Client: My target is the flagellar assembly factor FliW from Gammaproteobacteria: MEIQTSSFGTQTISSDDILLFPKGLIGLEDHTEFKLFHEESENPTVYWLQSVTDADFIMSIIPPAALGLDYEIGLDDGEIDLIKLENSEDAIVVLIVYKQHEQDKSANDLDLKAIVKAPLVINTKTKLGLQKSLPKLDINR

My starting design is a 68-residue minibinder: MTLKEIREEVYRVFYENKNSPRLKQIMAETFERIKREEGITEGSEIYHKFMIMKDNMLAVAEDVEARQ

Predicted structure:
């Protein structure tokens, strides 16, 4: 199938590669269908989550391990049912990232802010995902 | 405003400004304006959803701004 992207033009994708977030993203629940893209360049691979239905709706994502984070996310029964998770090893966690503007000089990181309180959890077998709110996340007190 | 109404306002500002070199800043200012006008504070029930909506939208705005 073909989808429109502002960043990459018209892209031909397999419908089997579409990730479905049945409840969408938190606060932006009308965005439910995404395609994962990465650059095949000589530089390090960059990953993006592109809306299938809105050419302008794209986000950068990174695995938690790239930030040195060891996520242990427990899903409740409703979340497990929502993404049809049969084995915990089928789930992956990724973080949406953008450049952090409010930090002046405190970080020797790349001025990058990851949305650590609302990771994406994706079932790689079913291609179903959710964004989980973690308001009491205790990674770094 | 409801979260749906906030989302509609946020989308309106996004589409009006999606070609701006200041898109991310405009969106950040919009979220701060809405937070102030609606009295959204850490004790508000919608606070966490509102702040996640902001983060999601800023991530979108950054990638759009960088590629336009």
């Amino acid at each position: 199938m073909e989808i429109q992207t502002s960043s990459f033009g018209t892209q031909t994708i397999s419908s089997d590669d579409i990730l479905l977030f049945p409840k969408g993203l938190i606060g932006l629940e009308d965005h439910t269908e995404f395609k994962l893209f990465h650059e095949e360049s000589e530089n390090p691979t960059v990953y993006w989550l592109q809306s299938v239905t809105d050419a302008d709706f794209i986000m950068s994502i990174i695995p938690p391990a790239a930030l040195g984070l060891d996520y242990e996310i427990g899903l409740d029964d409703g979340e497990i049912d929502l993404i049809k998770l049969e084995n915990s090893e089928d789930a992956i966690v990724v973080l949406i990232v953008y450049k952090q503007h409010e930090q002046d000089k405190s970080a020797n990181d790349l001025d990058l802010k990851a949305i650590v309180k609302a990771p994406l959890v994706i079932n790689t077998k079913t291609k179903l995902g959710l964004q989980k709110s973690l308001p009491k996340l205790d990674i770094n007190r | 405003m409801t979260l749906k109404e906030i989302r509609e306002e946020v989308y309106r500002v996004f589409y009006e400004n999606k070609n701006s070199p200041r898109l991310k800043q405009i969106m950040a200012e919009t979220f701060e304006r809405i937070k102030r006008e609606e009295g959204i504070t850490e004790g508000s029930e919608i606070y966490h959803k509102f702040m996640i909506m902001k983060d999601n939208m800023l991530a979108v705005a950054e990638d759009v701004e960088a590629r336009q």

How does it sit?

Consultant: All the structures and binding effects here are computed predictions, not measurements. The binder's third helix runs across target Ile26, Leu28, Phe57, Met59 and Tyr98. Its first helix meets the target loop from Leu28 to His31, and its second reaches target Tyr98 and Lys99.

Client: Binder Arg7, in the first helix, lies against target Leu28 and forms a salt bridge with Glu29. Is Arg7 to Val neutral?

Consultant: No, it is predicted to be highly detrimental. No reliable pose emerges, perhaps because valine has neither arginine's reach nor its charge.

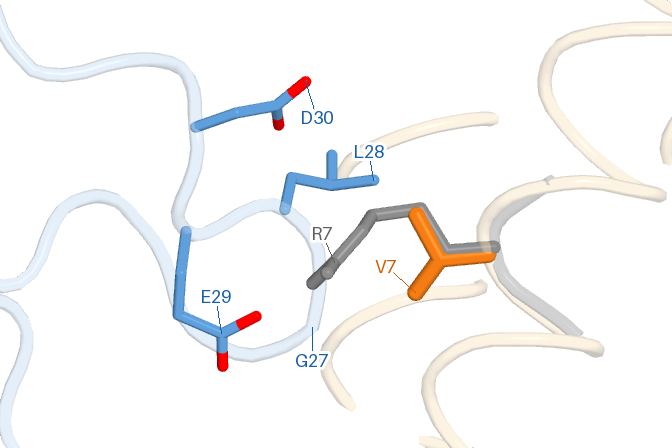
Arg7 to Val, laid onto the parent's pose, with the old side chain gray, the new one orange, and target residues including Leu28 and Glu29 blue. Dashes in these pictures mark polar contacts in a single prediction; the discussion ignores those that don't recur across predictions.

Client: Binder Lys49, in the third helix, touches target Ile26. What should I expect from Lys49 to Gln?

Consultant: Binding comparable to the parent sequence is expected. Glutamine keeps that contact, so the charge seems dispensable.

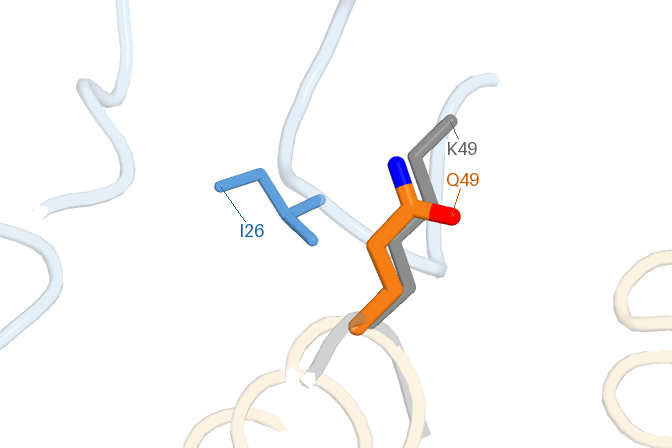
Lys49 to Gln beside target Ile26.

Client: Binder Lys24 touches target Tyr98 and hydrogen-bonds to the Lys99 backbone, while binder Glu65 has no stable partner. Does Lys24 to Glu with Glu65 to Arg lose affinity?

Consultant: No, predicted affinity is preserved. Neither new residue holds a contact, suggesting the lysine's interactions are not essential.

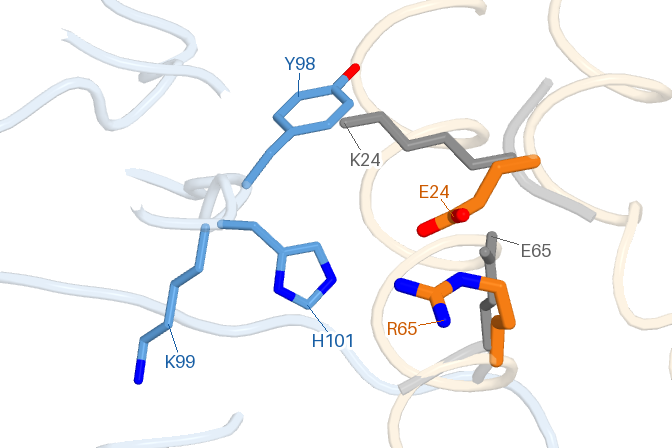
Lys24 to Glu and Glu65 to Arg, with target Tyr98, Lys99 and His101.

Client: Does Arg7 to Trp, replacing the partner of target Leu28 and Glu29, compromise binding?

Consultant: Yes, severely in the prediction, leaving no trustworthy pose. Both small and large uncharged replacements fail, which points to the salt bridge.

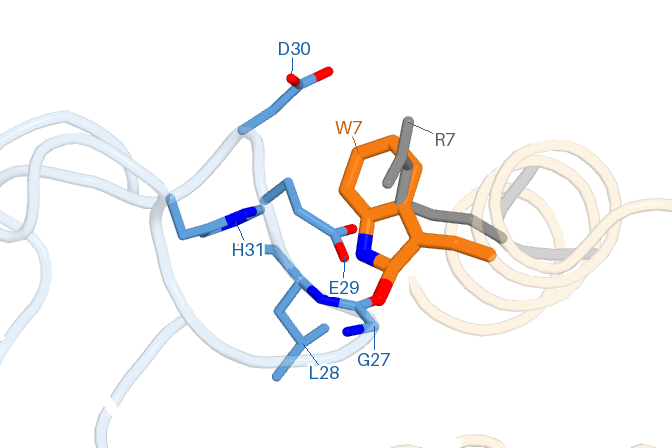
Arg7 to Trp near target Leu28, Glu29 and Asp30.

Client: Binder Ile52, in the third helix, rests on target Ile26, Ala118 and Ser133. Is Ile52 to Val an improvement?

Consultant: No, it is computed to be roughly equal. Valine keeps target Ile26 and Ala118, and a new hydrogen bond from binder His48 to target Ser133 may offset the lost packing.

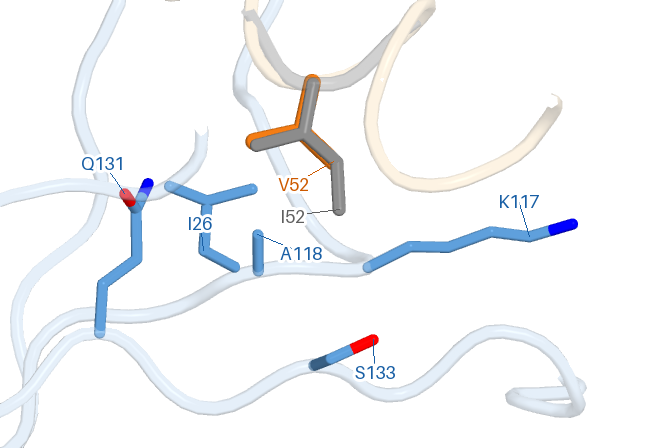
Ile52 to Val with target Ile26, Ala118 and Ser133.

Client: Binder Gln25 makes no lasting contact, and Met53 covers target Gly27 and Leu28. How would you characterise Gln25 to Asn with Met53 to Leu?

Consultant: Neutral: modelled binding is unaltered. Leucine covers the same residues, apparently an adequate hydrophobic substitute.

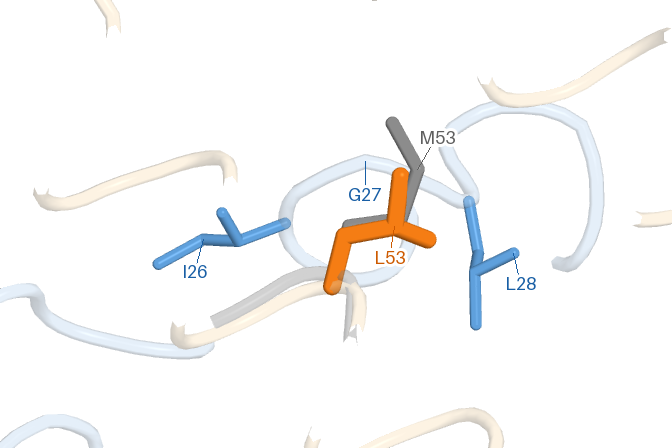
Met53 to Leu beside target Gly27 and Leu28.

Client: Binder Ala59, in the third helix, sits against target Tyr98. Is Ala59 to Phe neutral?

Consultant: No, it is predicted to be detrimental. The ring reaches further, including to target Ile96 and Ile115, but hydrogen bonds to target His31, Tyr98 and Lys99 disappear. Its bulk probably shifts the binder.

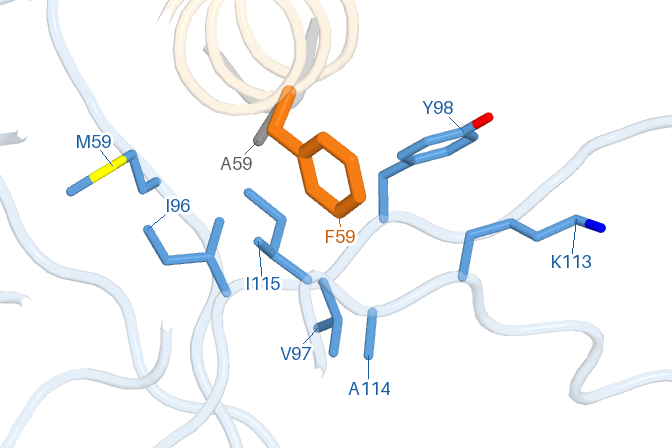
Ala59 to Phe among target Ile96, Tyr98 and Ile115.

Client: Binder Tyr15, in the first helix, hydrogen-bonds to target Asp54. What is expected of Tyr15 to Asn?

Consultant: It is expected to match the parent sequence. Asparagine loses the contact, so that bond seems to contribute little.

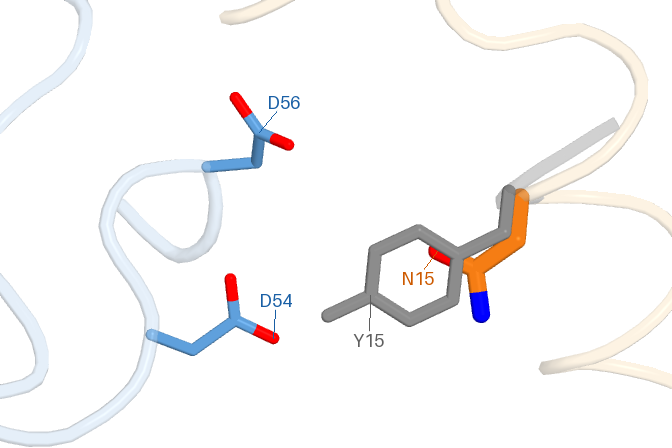
Tyr15 to Asn near target Asp54 and Asp56.

Client: Binder His48, in the third helix, leans on target Pro135. Does His48 to Tyr lose affinity?

Consultant: No, computed affinity holds. Tyrosine meets the same proline, and either ring appears to serve.

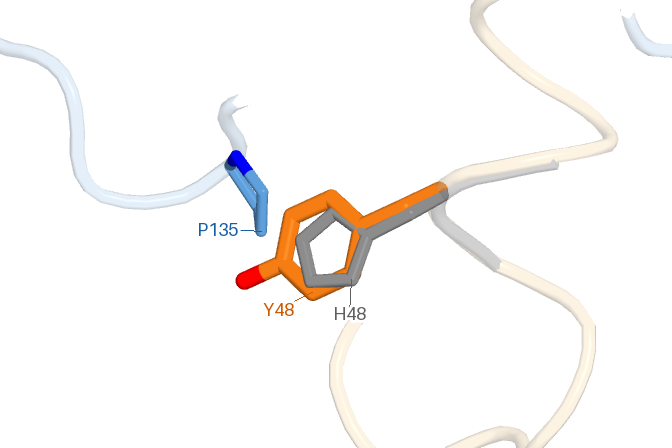
His48 to Tyr beside target Pro135.

Client: Binder Tyr15 bonds to target Asp54, and binder Arg67 only grazes target Ser7. Does Tyr15 to Ala with Arg67 to Tyr compromise binding?

Consultant: No, predicted binding matches the parent sequence. Alanine gives up the bond and the new tyrosine settles against target Ser7; both sites look tolerant.

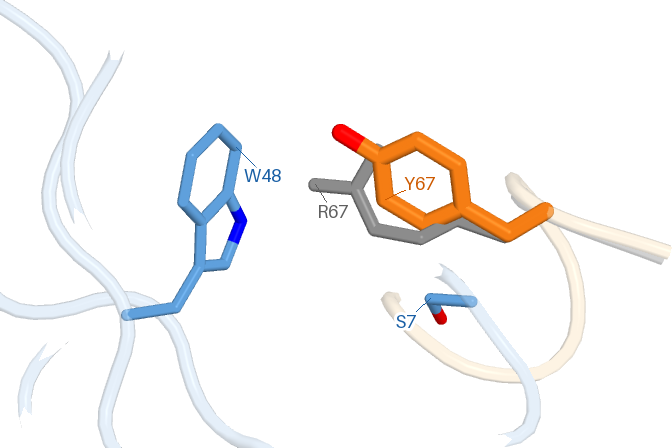
Arg67 to Tyr with target Ser7 and Trp48.

Client: Binder Tyr11, in the first helix, contacts target Leu28 and hydrogen-bonds to Asp30 and His31. Is Tyr11 to Phe an improvement, together with Arg67 to Glu near target Ser7?

Consultant: No, a predicted step backward. Phenylalanine touches target Leu28, His31 and Phe57 without those bonds, and glutamate touches target Ser7. The missing hydroxyl is a plausible cause, though neither mutation is isolated.

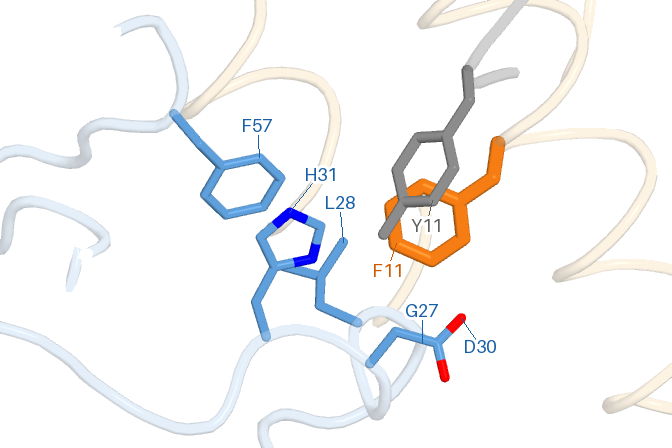
Tyr11 to Phe among target Leu28, Asp30, His31 and Phe57.

Client: Binder Glu62, in the third helix, lies along target Tyr98 and Lys99. What effect does Glu62 to Asp have?

Consultant: A favourable one: predicted binding improves, and this design becomes the parent sequence. Aspartate keeps those contacts and adds a hydrogen bond to the target's Lys99 backbone, probably because the shorter chain positions its carboxylate better.

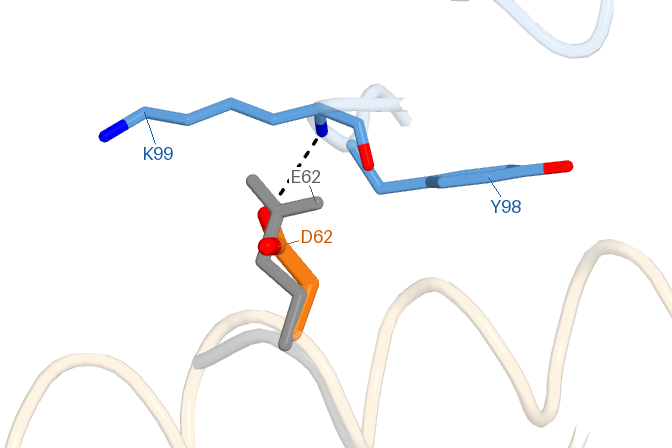
Glu62 to Asp beside target Tyr98 and Lys99.

Client: Binder Met57, in the third helix, presses on target Leu28. Is Met57 to Tyr neutral?

Consultant: No, it is modelled as very damaging. Tyrosine still touches target Leu28, but binder Arg7 and Tyr11 lose that residue, and Tyr11 loses its bond to target Asp30. The rigid ring may crowd the first helix.

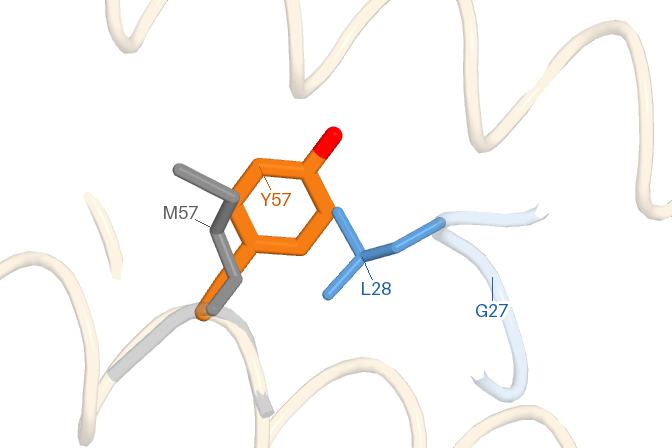
Met57 to Tyr with target Gly27 and Leu28.

Client: Binder Asp63, in the third helix, touches target Ile58 and Met59 and hydrogen-bonds to Ser60. What is the outlook for Asp63 to His?

Consultant: Predicted binding is comparable. Histidine keeps target Ile58 and bonds to Ser7 instead of Ser60, seemingly an even trade.

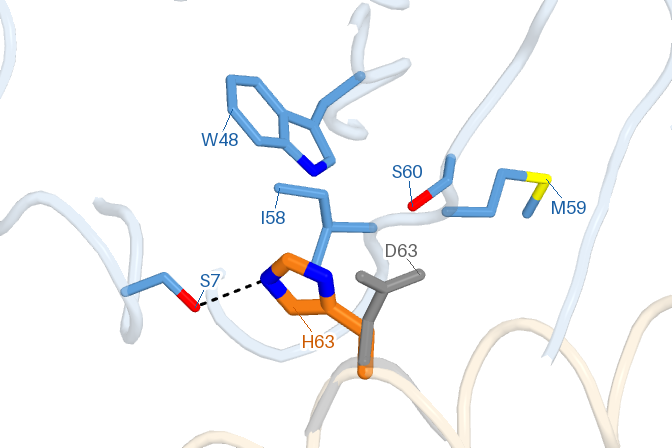
Asp63 to His near target Ser7, Ile58 and Ser60.

Client: Does Ala59 to Ile, at the contact with target Tyr98, lose affinity?

Consultant: Yes, predicted affinity falls sharply, and the binder cannot be placed reliably. Taken with the phenylalanine result, this suggests little room here.

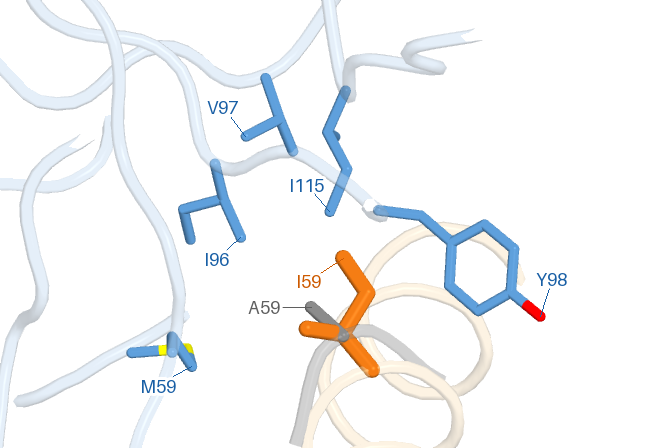
Ala59 to Ile among target Ile96, Tyr98 and Ile115.

Client: Binder Ile52 meets target Ile26, Ala118 and Ser133, while binder Asp63 bonds to target Ser60. Does Ile52 to Phe with Asp63 to Glu compromise binding?

Consultant: No, it is a predicted improvement, and both mutations join the parent sequence. Phenylalanine extends the packing to target Lys117 and Pro135, while glutamate bonds to target Trp48 as well as Ser60. Greater reach may help at either site, but their contributions cannot be separated.

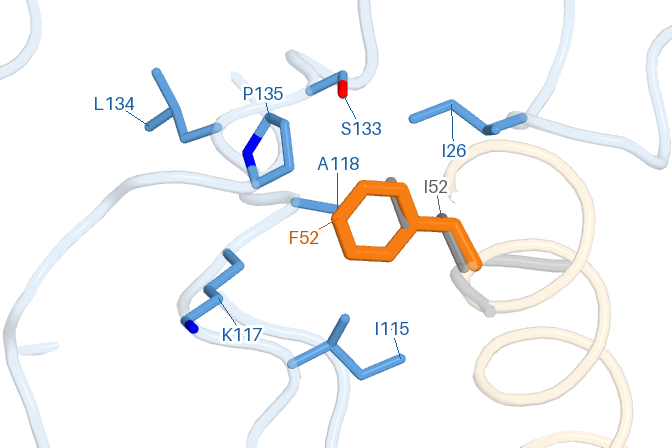
Ile52 to Phe with target Ile26, Lys117, Ala118, Ser133 and Pro135.

Client: Binder Lys24 bonds to the target's Lys99 backbone, and binder His48 touches target Pro135. Is Lys24 to Tyr with His48 to Tyr an improvement?

Consultant: No, computed binding worsens. Binder Tyr24 trades the bond for packing against target Tyr98 and His101, and binder Tyr48 adds a bond to target Lys136. Binder Asp55 loses its salt bridge to target Lys113. His48 to Tyr alone is neutral in the starting design, so Tyr24 or the combination may be responsible.

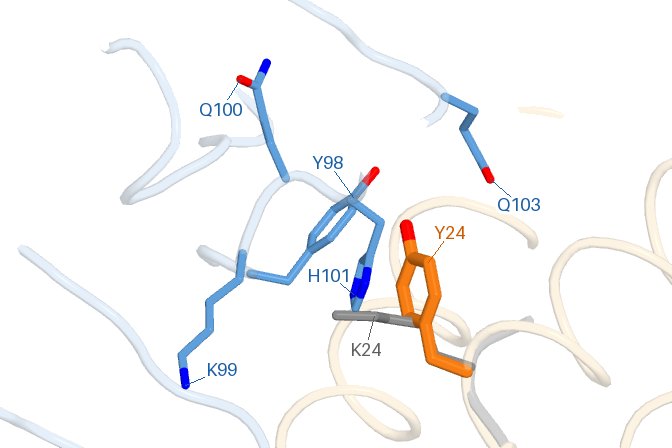
Lys24 to Tyr near target Tyr98, Lys99 and His101.

Client: Binder Phe52 spans the patch around target Ile26 and Pro135, and binder Met53 covers target Gly27 and Leu28. How would you characterise Phe52 to Gln with Met53 to Trp?

Consultant: Strongly unfavourable in the prediction, with no dependable pose. Lost hydrophobic packing, crowding by tryptophan, or both could explain it.

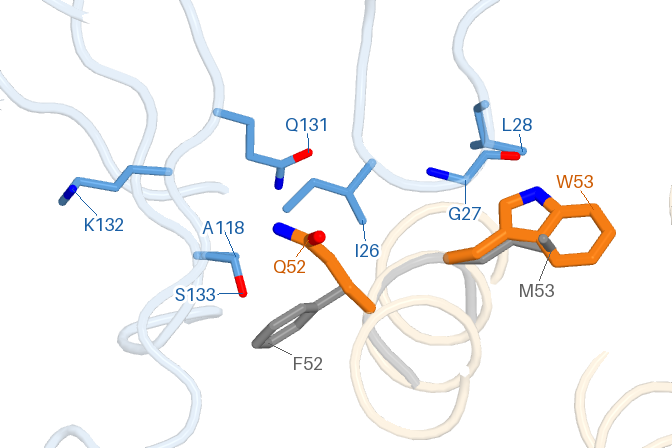
Phe52 to Gln and Met53 to Trp, laid onto the parent's pose, with target Ile26, Leu28 and Ala118.

Client: Binder Lys18, in a loop, forms a salt bridge with target Asp56, while binder Glu65 lacks a steady partner. Is Lys18 to Arg with Glu65 to Arg neutral?

Consultant: No, it is predicted to be detrimental. Binder Arg18 keeps the bridge and Arg65 just brushes target Glu102, so the contacts do not explain the loss.

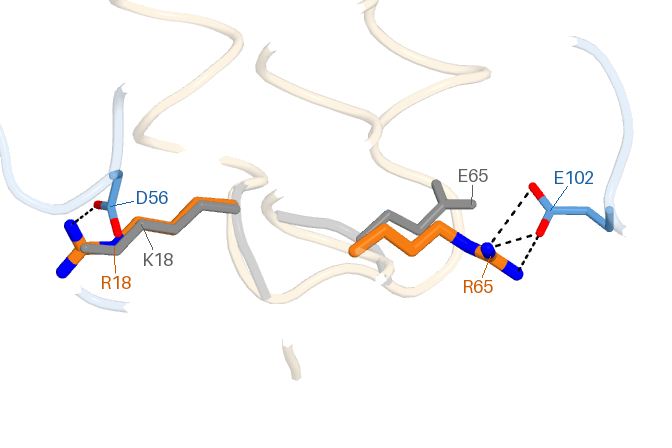
Lys18 to Arg and Glu65 to Arg, with target Asp56 and Glu102.

Client: Which design is best overall?

Consultant: The one carrying Ile52 to Phe, Glu62 to Asp and Asp63 to Glu, predicted to bind far better than the start: MTLKEIREEVYRVFYENKNSPRLKQIMAETFERIKREEGITEGSEIYHKFMFMKDNMLAVADEVEARQ

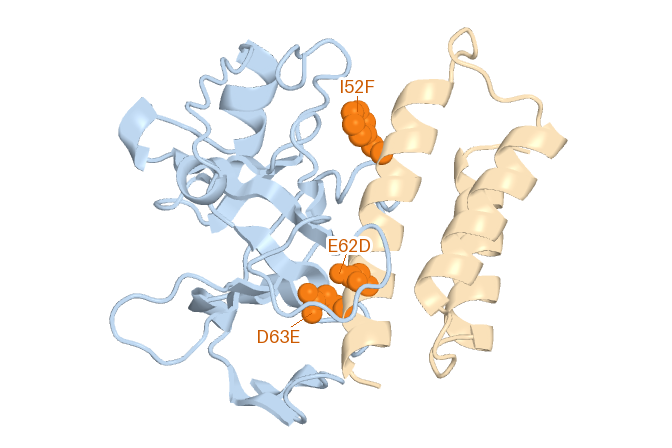
The final complex, with the target pale blue, the binder pale orange, and side chains that differ from the start as orange spheres.

Client: What does this target want from a binder?

Consultant: At the target loop around Leu28, the predictions favour binder Arg7 for salt bridging, probably Tyr11 for hydrogen bonding, and non-aromatic hydrophobic side chains at 53 and 57. Along the third helix, they favour a small Ala59 against target Tyr98, a short acidic Asp62 reaching the target backbone, and aromatic Phe52 together with the longer acidic Glu63. Binder positions 15, 48 and 49 appear more forgiving.

They argue against removing binder Arg7, enlarging Ala59, putting tyrosine at 57, or pairing a polar residue at 52 with a bulky one at 53. Extra packing seems a poor bargain when it displaces polar contacts elsewhere.